Editing a minibinder against an RNA-binding protein from Thermotogaceae

The surface that the binder covers on this Thermotogaceae RNA-binding protein spans a helix, strands and loops, where a hydrophobic patch is bordered by positively charged lysine and arginine side chains. The binder has 76 residues and three helices. Every structure and outcome here is computed, not measured at the bench.

Target sequence: MRVDKYLKQNGLIKRRTVAQRMIESGKVLVNGRVVKSSYEVKIGDAIRIIFPFREIEAIVEENGVRIVGQTGRNESDPNSPRSPVN

Starting binder: QAEREIIRSELEDYVEDLREKGYSAAIVLRKLKALRRQFRLKRSGSKEYMAIAEEVFDEVEAEVERLAEEEAAAQQ

The predicted pose of the binder on its target:
Amino acid sequence: MRVDKYLKQNGLIKRRTVAQRMIESGKVLVNGRVVKSSYEVKIGDAIRIIFPFREIEAIVEENGVRIVGQTGRNESDPNSPRSPVN
Amino acid sequence: QAEREIIRSELEDYVEDLREKGYSAAIVLRKLKALRRQFRLKRSGSKEYMAIAEEVFDEVEAEVERLAEEEAAAQQ
Repeated sequence: MRVDKYLKQNGLIKRRTVAQRMIESGKVLVNGRVVKSSYEVKIGDAIRIIFPFREIEAIVEENGVRIVGQTGRNESDPNSPRSPVN
Repeated sequence: QAEREIIRSELEDYVEDLREKGYSAAIVLRKLKALRRQFRLKRSGSKEYMAIAEEVFDEVEAEVERLAEEEAAAQQ
């Protein structure tokens, strides 16, 4: 699967066009190297995504993606406590 | 242009995520200003990149500020 589609399909980047832009800007690294949008992801690939305000590190797995590191955003952390007051 | 689009998309997503969690626009504005301060301290890119980011922050903050004013008025 192309890395730009993979990033969108697994919810790492909401929009495929933004994924393509970030890849073209060198903000997506696979195994420590910049890749083209057409790069075919492989199981075990280490993906690093450098957003404007946060970074994500993920491992490509057979059944999706495993987030192994996140930094940056305080309130949008997926590991934040789930306690909205209605 | 690509840089602006990426920054704009990320800020819009951040605001949307906070609103879905139930934060008022006033609280969202405060969180957005805190994010902006952290971004300035990190100096994550070139001067041109930082200038683009500042413009986008101005735009998004103005939009959220208008929402906060509307919400405050609606609670009277």

At the start, the binder's first helix makes most of the contacts, while its second and third reach target Phe53. Each candidate is made from the running best, initially this starting binder, and compared with it. Residues belong to the binder unless marked as the target's.

1. Is p.Ile7Leu/p.Asp13Glu/p.Tyr14Arg/p.Glu16Asp a gain, a loss or neutral for binding? Prediction: a loss. In the starting first helix, Ile7 rests on target Pro52 and Phe53, Tyr14 lies against target Arg73, and Asp13 and Glu16 form salt bridges with target Lys14. The candidate cannot be placed reliably on the target. Arg14 may repel target Arg73, but the edits cannot be judged separately.

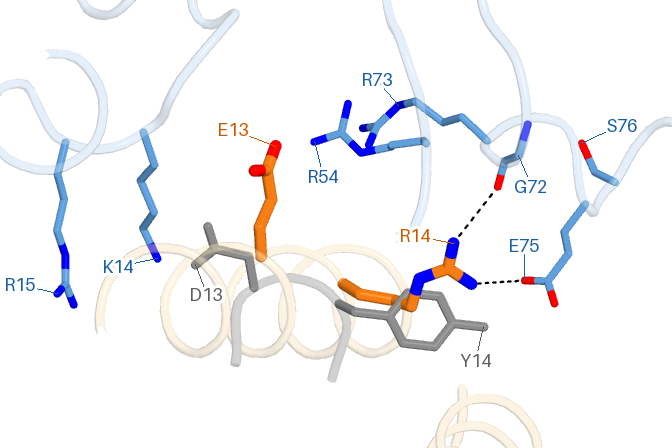
Edits p.Tyr14Arg/p.Asp13Glu with target Lys14 and Arg73, showing old side chains in gray, new ones in orange and target residues in blue. Throughout, dashed lines are the polar contacts of just the one model drawn; the text counts only contacts that most of the models share.

2. Does p.Glu5Ile help, hurt or make no difference? Prediction: about no difference. This first-helix position trades a salt bridge with target Arg21 for packing against the same residue. Arginine has a hydrocarbon stem beneath its charged tip, so one contact plausibly compensates for the other. The edit is not kept.

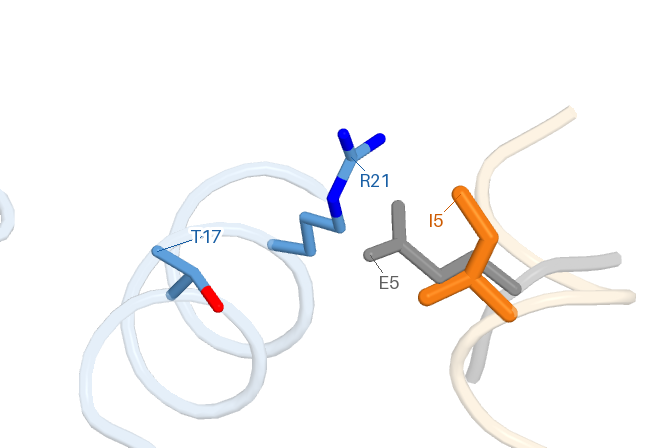
Edit p.Glu5Ile with target Thr17 and Arg21.

3. What is the net effect on binding of p.Ser9Ala/p.Glu10Asp/p.Glu61Met? Prediction: a large net gain. In the first helix, Ser9's hydrogen bond to target Arg15 gives way to Ala9 nestling against target Val18. Asp10 retains glutamate's contacts with target Phe51, Pro52, Phe53 and Arg54, adding a hydrogen bond to the backbone of target Phe53 and a salt bridge with target Arg73. The shorter acid seems to suit this loop, and alanine favors helices, though neither edit is isolated. Position 61, in the third helix, makes no lasting contact before or after. All three edits carry forward.

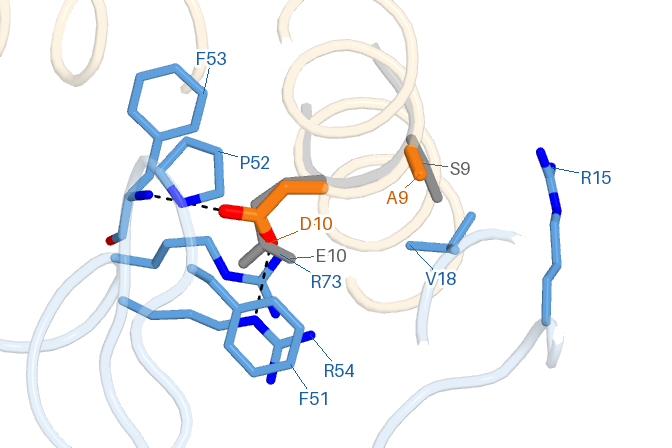
Edits p.Glu10Asp/p.Ser9Ala with target Arg15, Val18, Phe53, Arg54 and Arg73.

4. If p.Asp10Phe/p.Asp13Asn/p.Tyr14Glu is made, does binding suffer? Prediction: yes, severely. No dependable bound arrangement emerges. Phenylalanine cannot reproduce Asp10's salt bridges or side-chain hydrogen bond, a likely cost, although the other edits also replace residues lying against target Lys14 and Arg73.

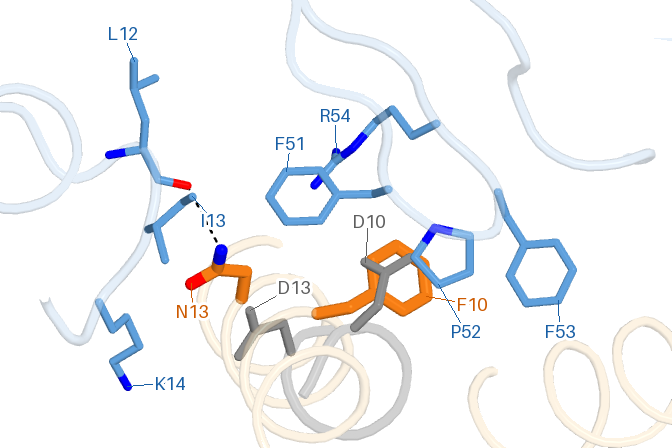
Edits p.Asp10Phe/p.Asp13Asn with target Lys14, Phe53 and Arg54.

5. Does p.Ile6Met/p.Ile7Trp/p.Leu35Tyr bring stronger binding than the running best? Prediction: no, binding weakens greatly. Beforehand, Ile6 fits against target Arg21, Met22 and Pro52, Ile7 against target Pro52 and Phe53, and second-helix Leu35 against target Phe53 and Arg73. The candidate's placement is uncertain; its bulky new rings may overcrowd the patch.

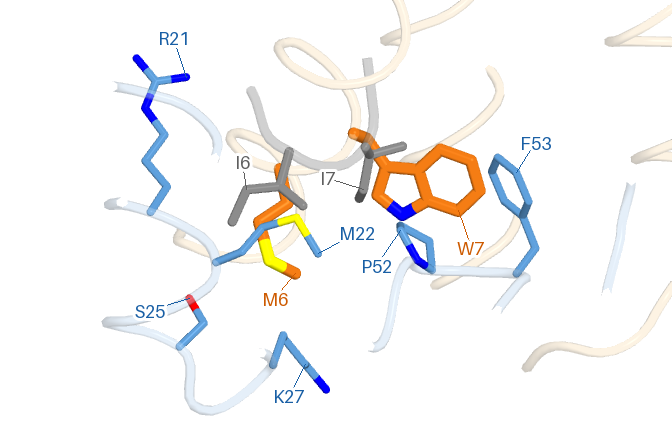
Edits p.Ile6Met/p.Ile7Trp with target Arg21, Met22, Pro52 and Phe53.

6. Should p.Phe39Leu be labelled a gain, a loss or neutral? Prediction: a loss. Both side chains reach target Phe53 from the second helix. Since this edit stands alone, it suggests that the aromatic ring supplies a broader or better-shaped contact than leucine does.

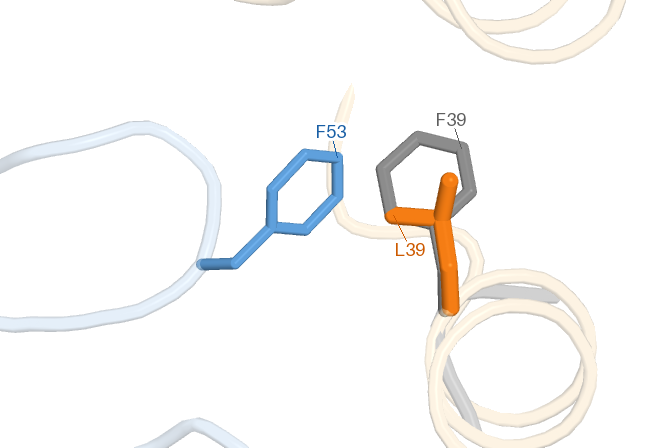
Edit p.Phe39Leu with target Phe53.

7. How does p.Glu5Trp rate: helpful, harmful or neutral? Prediction: harmful. Tryptophan leans on target Val18 and Arg21 but gives up the salt bridge to the latter. The binder shifts, losing Glu12's salt bridge with target Arg15 and Asp13's contact with target Lys14. A large ring apparently gains local packing at a cost farther along the helix.

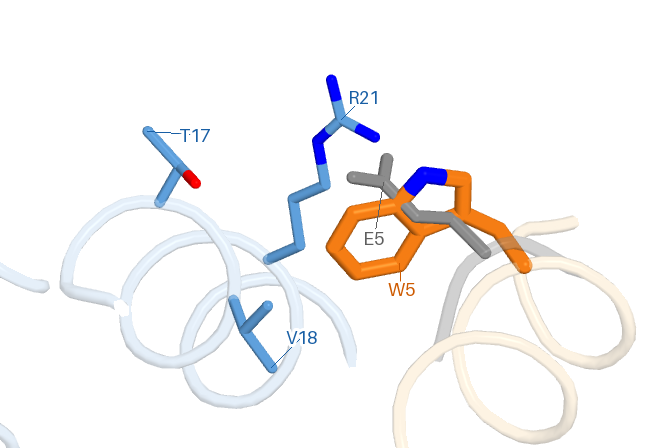
Edit p.Glu5Trp with target Thr17, Val18 and Arg21.

8. On balance, what does p.Glu5Tyr/p.Ile6Val/p.Leu11Phe/p.Gln38Tyr do to binding? Prediction: a net loss. Tyr5 forfeits the salt bridge but contacts target Thr17, Val18 and Arg21, hydrogen bonding to the threonine. Val6 and Phe11 keep their predecessors' partners. In the second helix, where Gln38 only grazes target Ser76, Tyr38 meets target Gly72, Glu75 and Ser76 and hydrogen bonds to the glutamate. The binder moves, taking Ala9 from target Val18 to target Arg15 and bringing Ala53 onto target Phe53. The new contacts may come at the expense of overall fit.

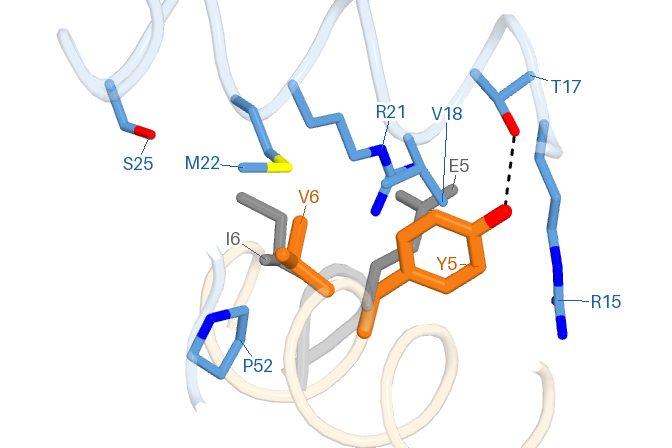
Edits p.Ile6Val/p.Glu5Tyr with target Thr17, Val18, Arg21, Met22 and Pro52.

9. Would binding suffer with p.Ile6Ser/p.Asp10Glu/p.Leu11Lys/p.Phe57His? Prediction: yes, badly. The candidate finds no convincing position. Ile6, along with Leu11 and third-helix Phe57, which both touch target Phe53, gives way to a more polar residue. Lost hydrophobic packing is the likelier cause, since the starting binder docks even with Glu10.

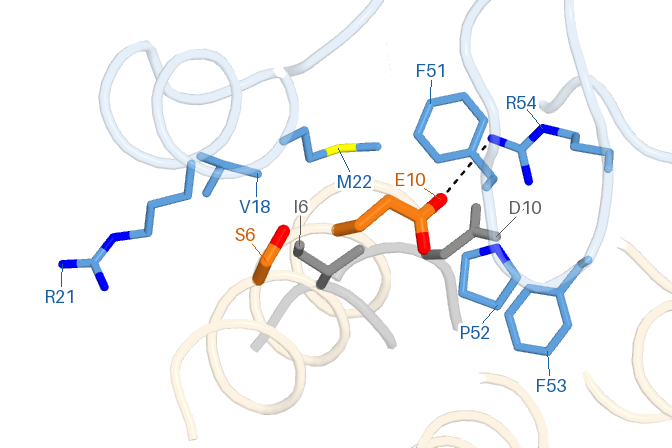
Edits p.Asp10Glu/p.Ile6Ser with target Met22, Pro52, Phe53 and Arg54.

10. Does p.Gln38Arg strengthen binding? Prediction: no, it roughly matches the running best. Glutamine's glancing contact with target Ser76 disappears, and arginine finds no regular partner. That contact appears to contribute little, and Gln38 stays.

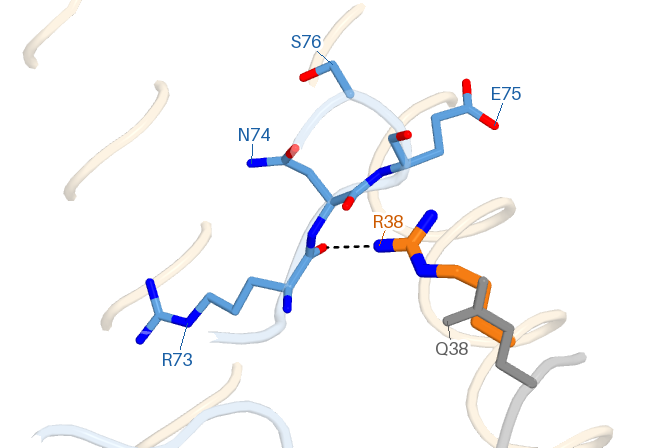
Edit p.Gln38Arg with target Arg73, Glu75 and Ser76.

11. Which label fits p.Glu5Gln/p.Asp10Arg/p.Tyr14Lys: gain, loss or neutral? Prediction: a large loss. The edits remove acids paired with target Arg21, Arg54 and Arg73, plus the ring against target Arg73. No trustworthy complex results, but repulsion is a reasonable inference when positive side chains are introduced opposite arginines.

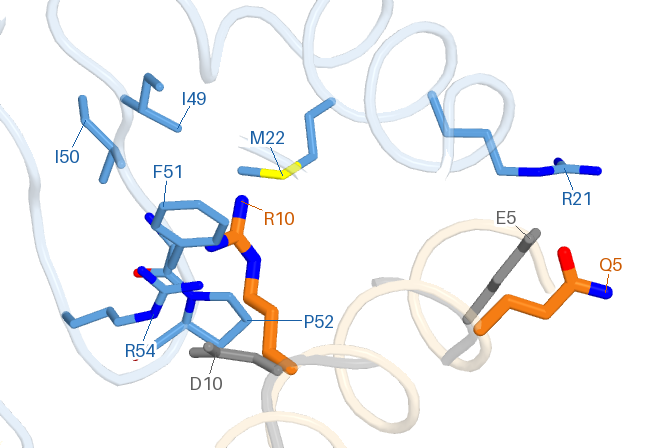
Edits p.Asp10Arg/p.Glu5Gln, overlaid on the earlier design's pose, with target Arg21, Phe51 and Arg54.

12. Does p.Ile7Val/p.Asp13Glu/p.Asp17Asn/p.Phe57Val help, hurt or leave binding alone? Prediction: it hurts greatly. Val7 and Val57 keep their partners on the hydrophobic patch, but with smaller side chains. First-helix Asn17 loses aspartate's salt bridges to target Lys14 and Arg73, while position 13 leaves target Lys14 to pair with target Arg54. The binder resettles, with Tyr14 reaching the backbone of target Asn74 and Leu18 meeting target Glu75. Thinner packing and lost charge pairing may both contribute.

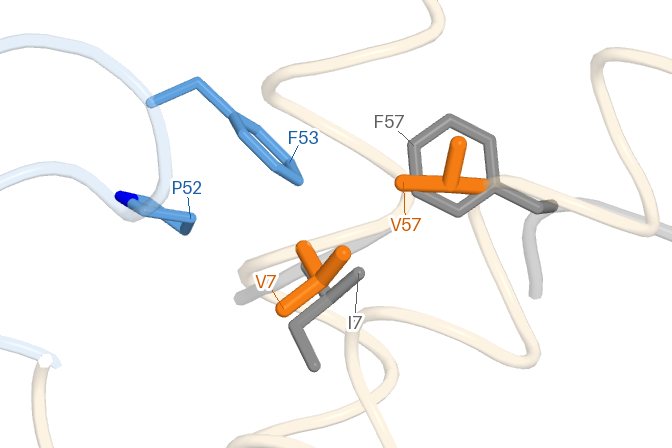
Edits p.Ile7Val/p.Phe57Val with target Pro52 and Phe53.

13. What is the net effect of p.Glu5Ile on the present running best? Prediction: a net gain in binding. Isoleucine keeps the packing against target Arg21 without the salt bridge, and the binder shifts. The same edit is neutral in candidate 2, so its value seems to depend on the edits adopted since; the local contact alone does not explain the difference. Ile5 carries forward.

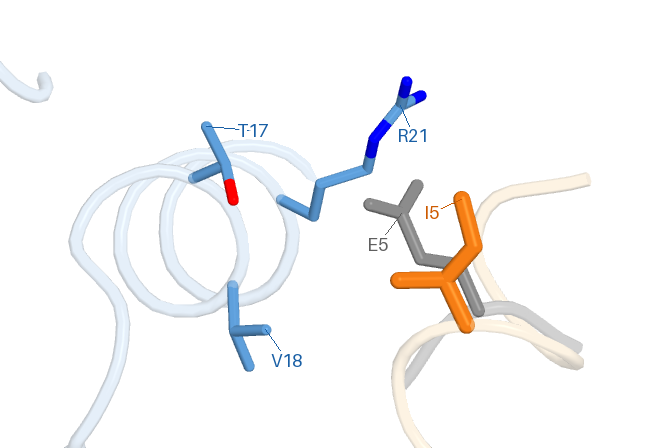
Edit p.Glu5Ile with target Thr17, Val18 and Arg21.

14. If p.Ser44Lys is made, does binding suffer? Prediction: no, it holds about steady. Ser44 sits in a loop without a consistent target partner, and lysine merely brushes target Pro52, probably too lightly to matter. The running best is unchanged.

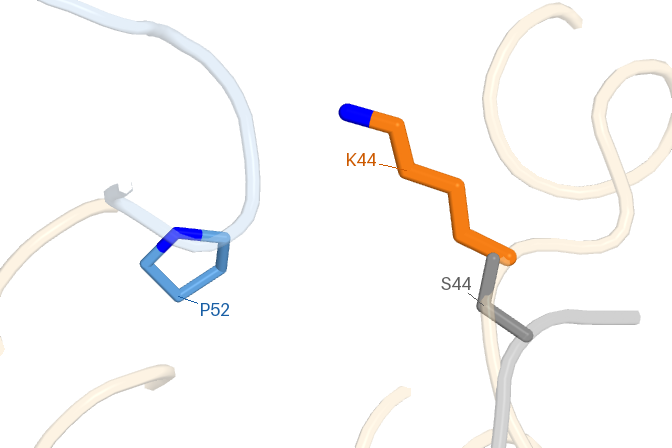
Edit p.Ser44Lys with target Pro52.

15. Does p.Ala2Gly/p.Ala9Val/p.Arg30Tyr produce stronger binding? Prediction: no, binding weakens sharply. Val9 touches target Arg15 as well as alanine's partner, target Val18. Position 2 only skims the target either way, and second-helix position 30 has no persistent contact. Branched valine may crowd the interface, and both it and glycine favor helices less than alanine, but no single cause is established.

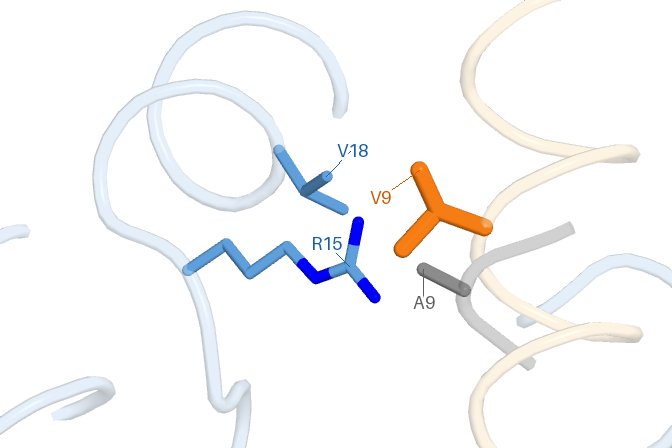
Edit p.Ala9Val with target Arg15 and Val18.

16. Is p.Ile5Lys/p.Phe39His/p.Tyr49Met a gain, a loss or neutral? Prediction: a large loss. Lys5 still lies against target Arg21 but brings positive charges together. His39 offers target Phe53 a smaller, more polar ring, and third-helix position 49 loses a faint contact with target Pro52. Repulsion and poorer packing are both plausible, the latter in line with candidate 6.

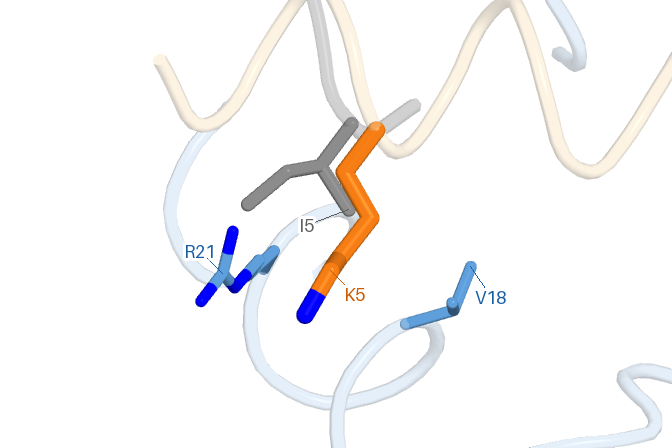
Edit p.Ile5Lys with target Val18 and Arg21.

17. Does p.Tyr23Phe rate as helpful, harmful or neutral? Prediction: roughly neutral. Removing this loop residue's hydroxyl removes a hydrogen bond to the backbone of target Ser80, leaving no stable contact. That bond, near the end of the target chain, appears dispensable. Tyr23 stays.

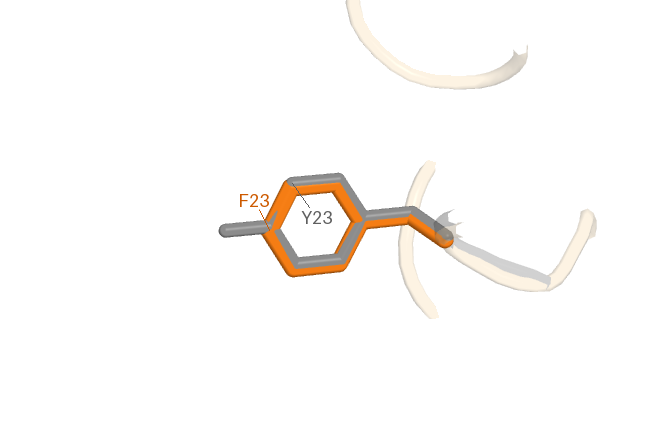
Edit p.Tyr23Phe, with the old binder overlaid on the new pose and no target residue near enough to draw.

18. What net change in binding follows p.Asp10Thr/p.Leu11Asn/p.Leu35Met/p.Tyr49Phe? Prediction: a large net loss. Asp10, Leu11 and Leu35 all contact target Phe53 in the running best, while Tyr49 scarcely reaches target Pro52. The new arrangement is too uncertain to read. Losing Asp10's charge and Leu11's hydrophobic surface probably undermines the center of the interface.

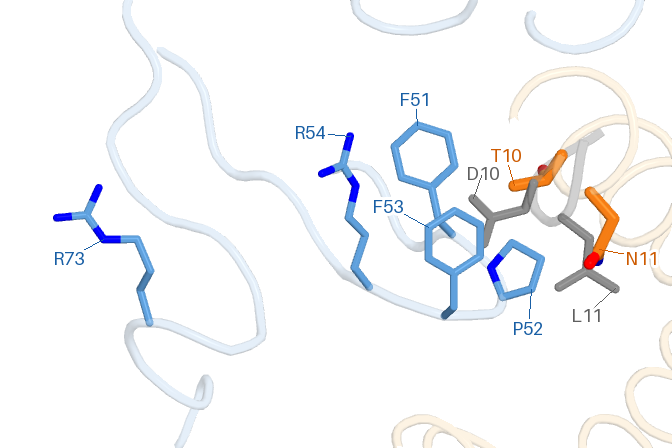
Edits p.Asp10Thr/p.Leu11Asn with target Phe51, Pro52, Phe53, Arg54 and Arg73.

19. Would binding suffer with p.Gln1Ser/p.Ala2Ser/p.Glu3Asp/p.Ser44Lys? Prediction: no, it would improve. Position 2 grazes target Arg21 and Ser25 before and after, and the others hold no sustained contact, so contacts do not explain the gain. Serine and aspartate may stabilize the start of the first helix; Lys44 alone is neutral in candidate 14. All four edits carry forward.

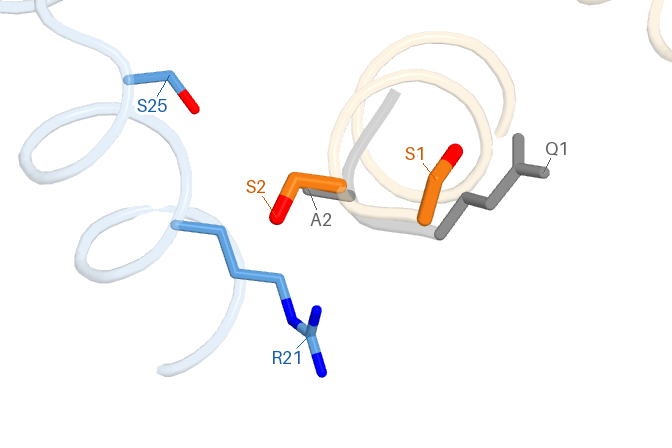
Edits p.Ala2Ser/p.Gln1Ser with target Arg21 and Ser25.

Candidate 19 is the overall best, with a confidently modelled interface and far better predicted binding than the start. It carries p.Gln1Ser/p.Ala2Ser/p.Glu3Asp/p.Glu5Ile/p.Ser9Ala/p.Glu10Asp/p.Ser44Lys/p.Glu61Met.

Final binder: SSDRIIIRADLEDYVEDLREKGYSAAIVLRKLKALRRQFRLKRKGSKEYMAIAEEVFDEVMAEVERLAEEEAAAQQ

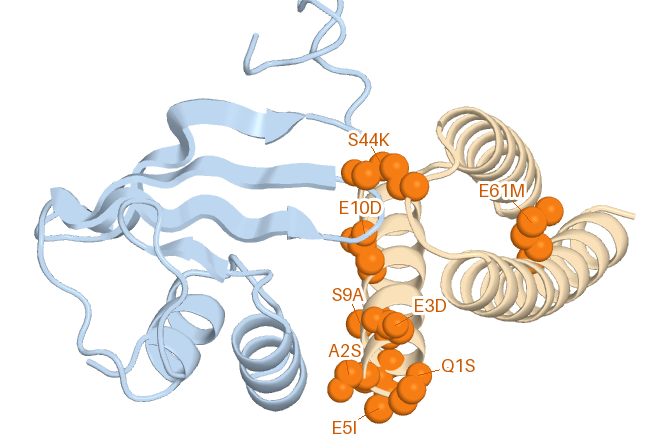
The whole final complex, with the target pale blue, the binder pale orange and side chains that differ from the start as orange spheres.

What does this target want from a binder? The predictions favor a hydrophobic cradle for target Pro52 and Phe53, built from Ile6, Ile7, Leu11, Leu35, Phe39 and Phe57, with phenylalanine preferred over leucine at 39. They favor a short acid at 10, reaching the target's Phe53 backbone, Arg54 and Arg73, together with a small alanine at 9 against target Val18, although these two arrive alongside Met61 and cannot be credited individually. In that setting, isoleucine at 5 suits target Arg21. Around the edge, the favored design pairs Glu12, Glu16 and Asp17 with the target's Arg15, Lys14 and Arg73, and lays Tyr14 against the last.

The predictions disfavor tryptophan at 5 and, on the evidence of combined edits, polar or oversized residues in the cradle, loss of the acid at 10 or 17, and positive charges facing the target's arginines.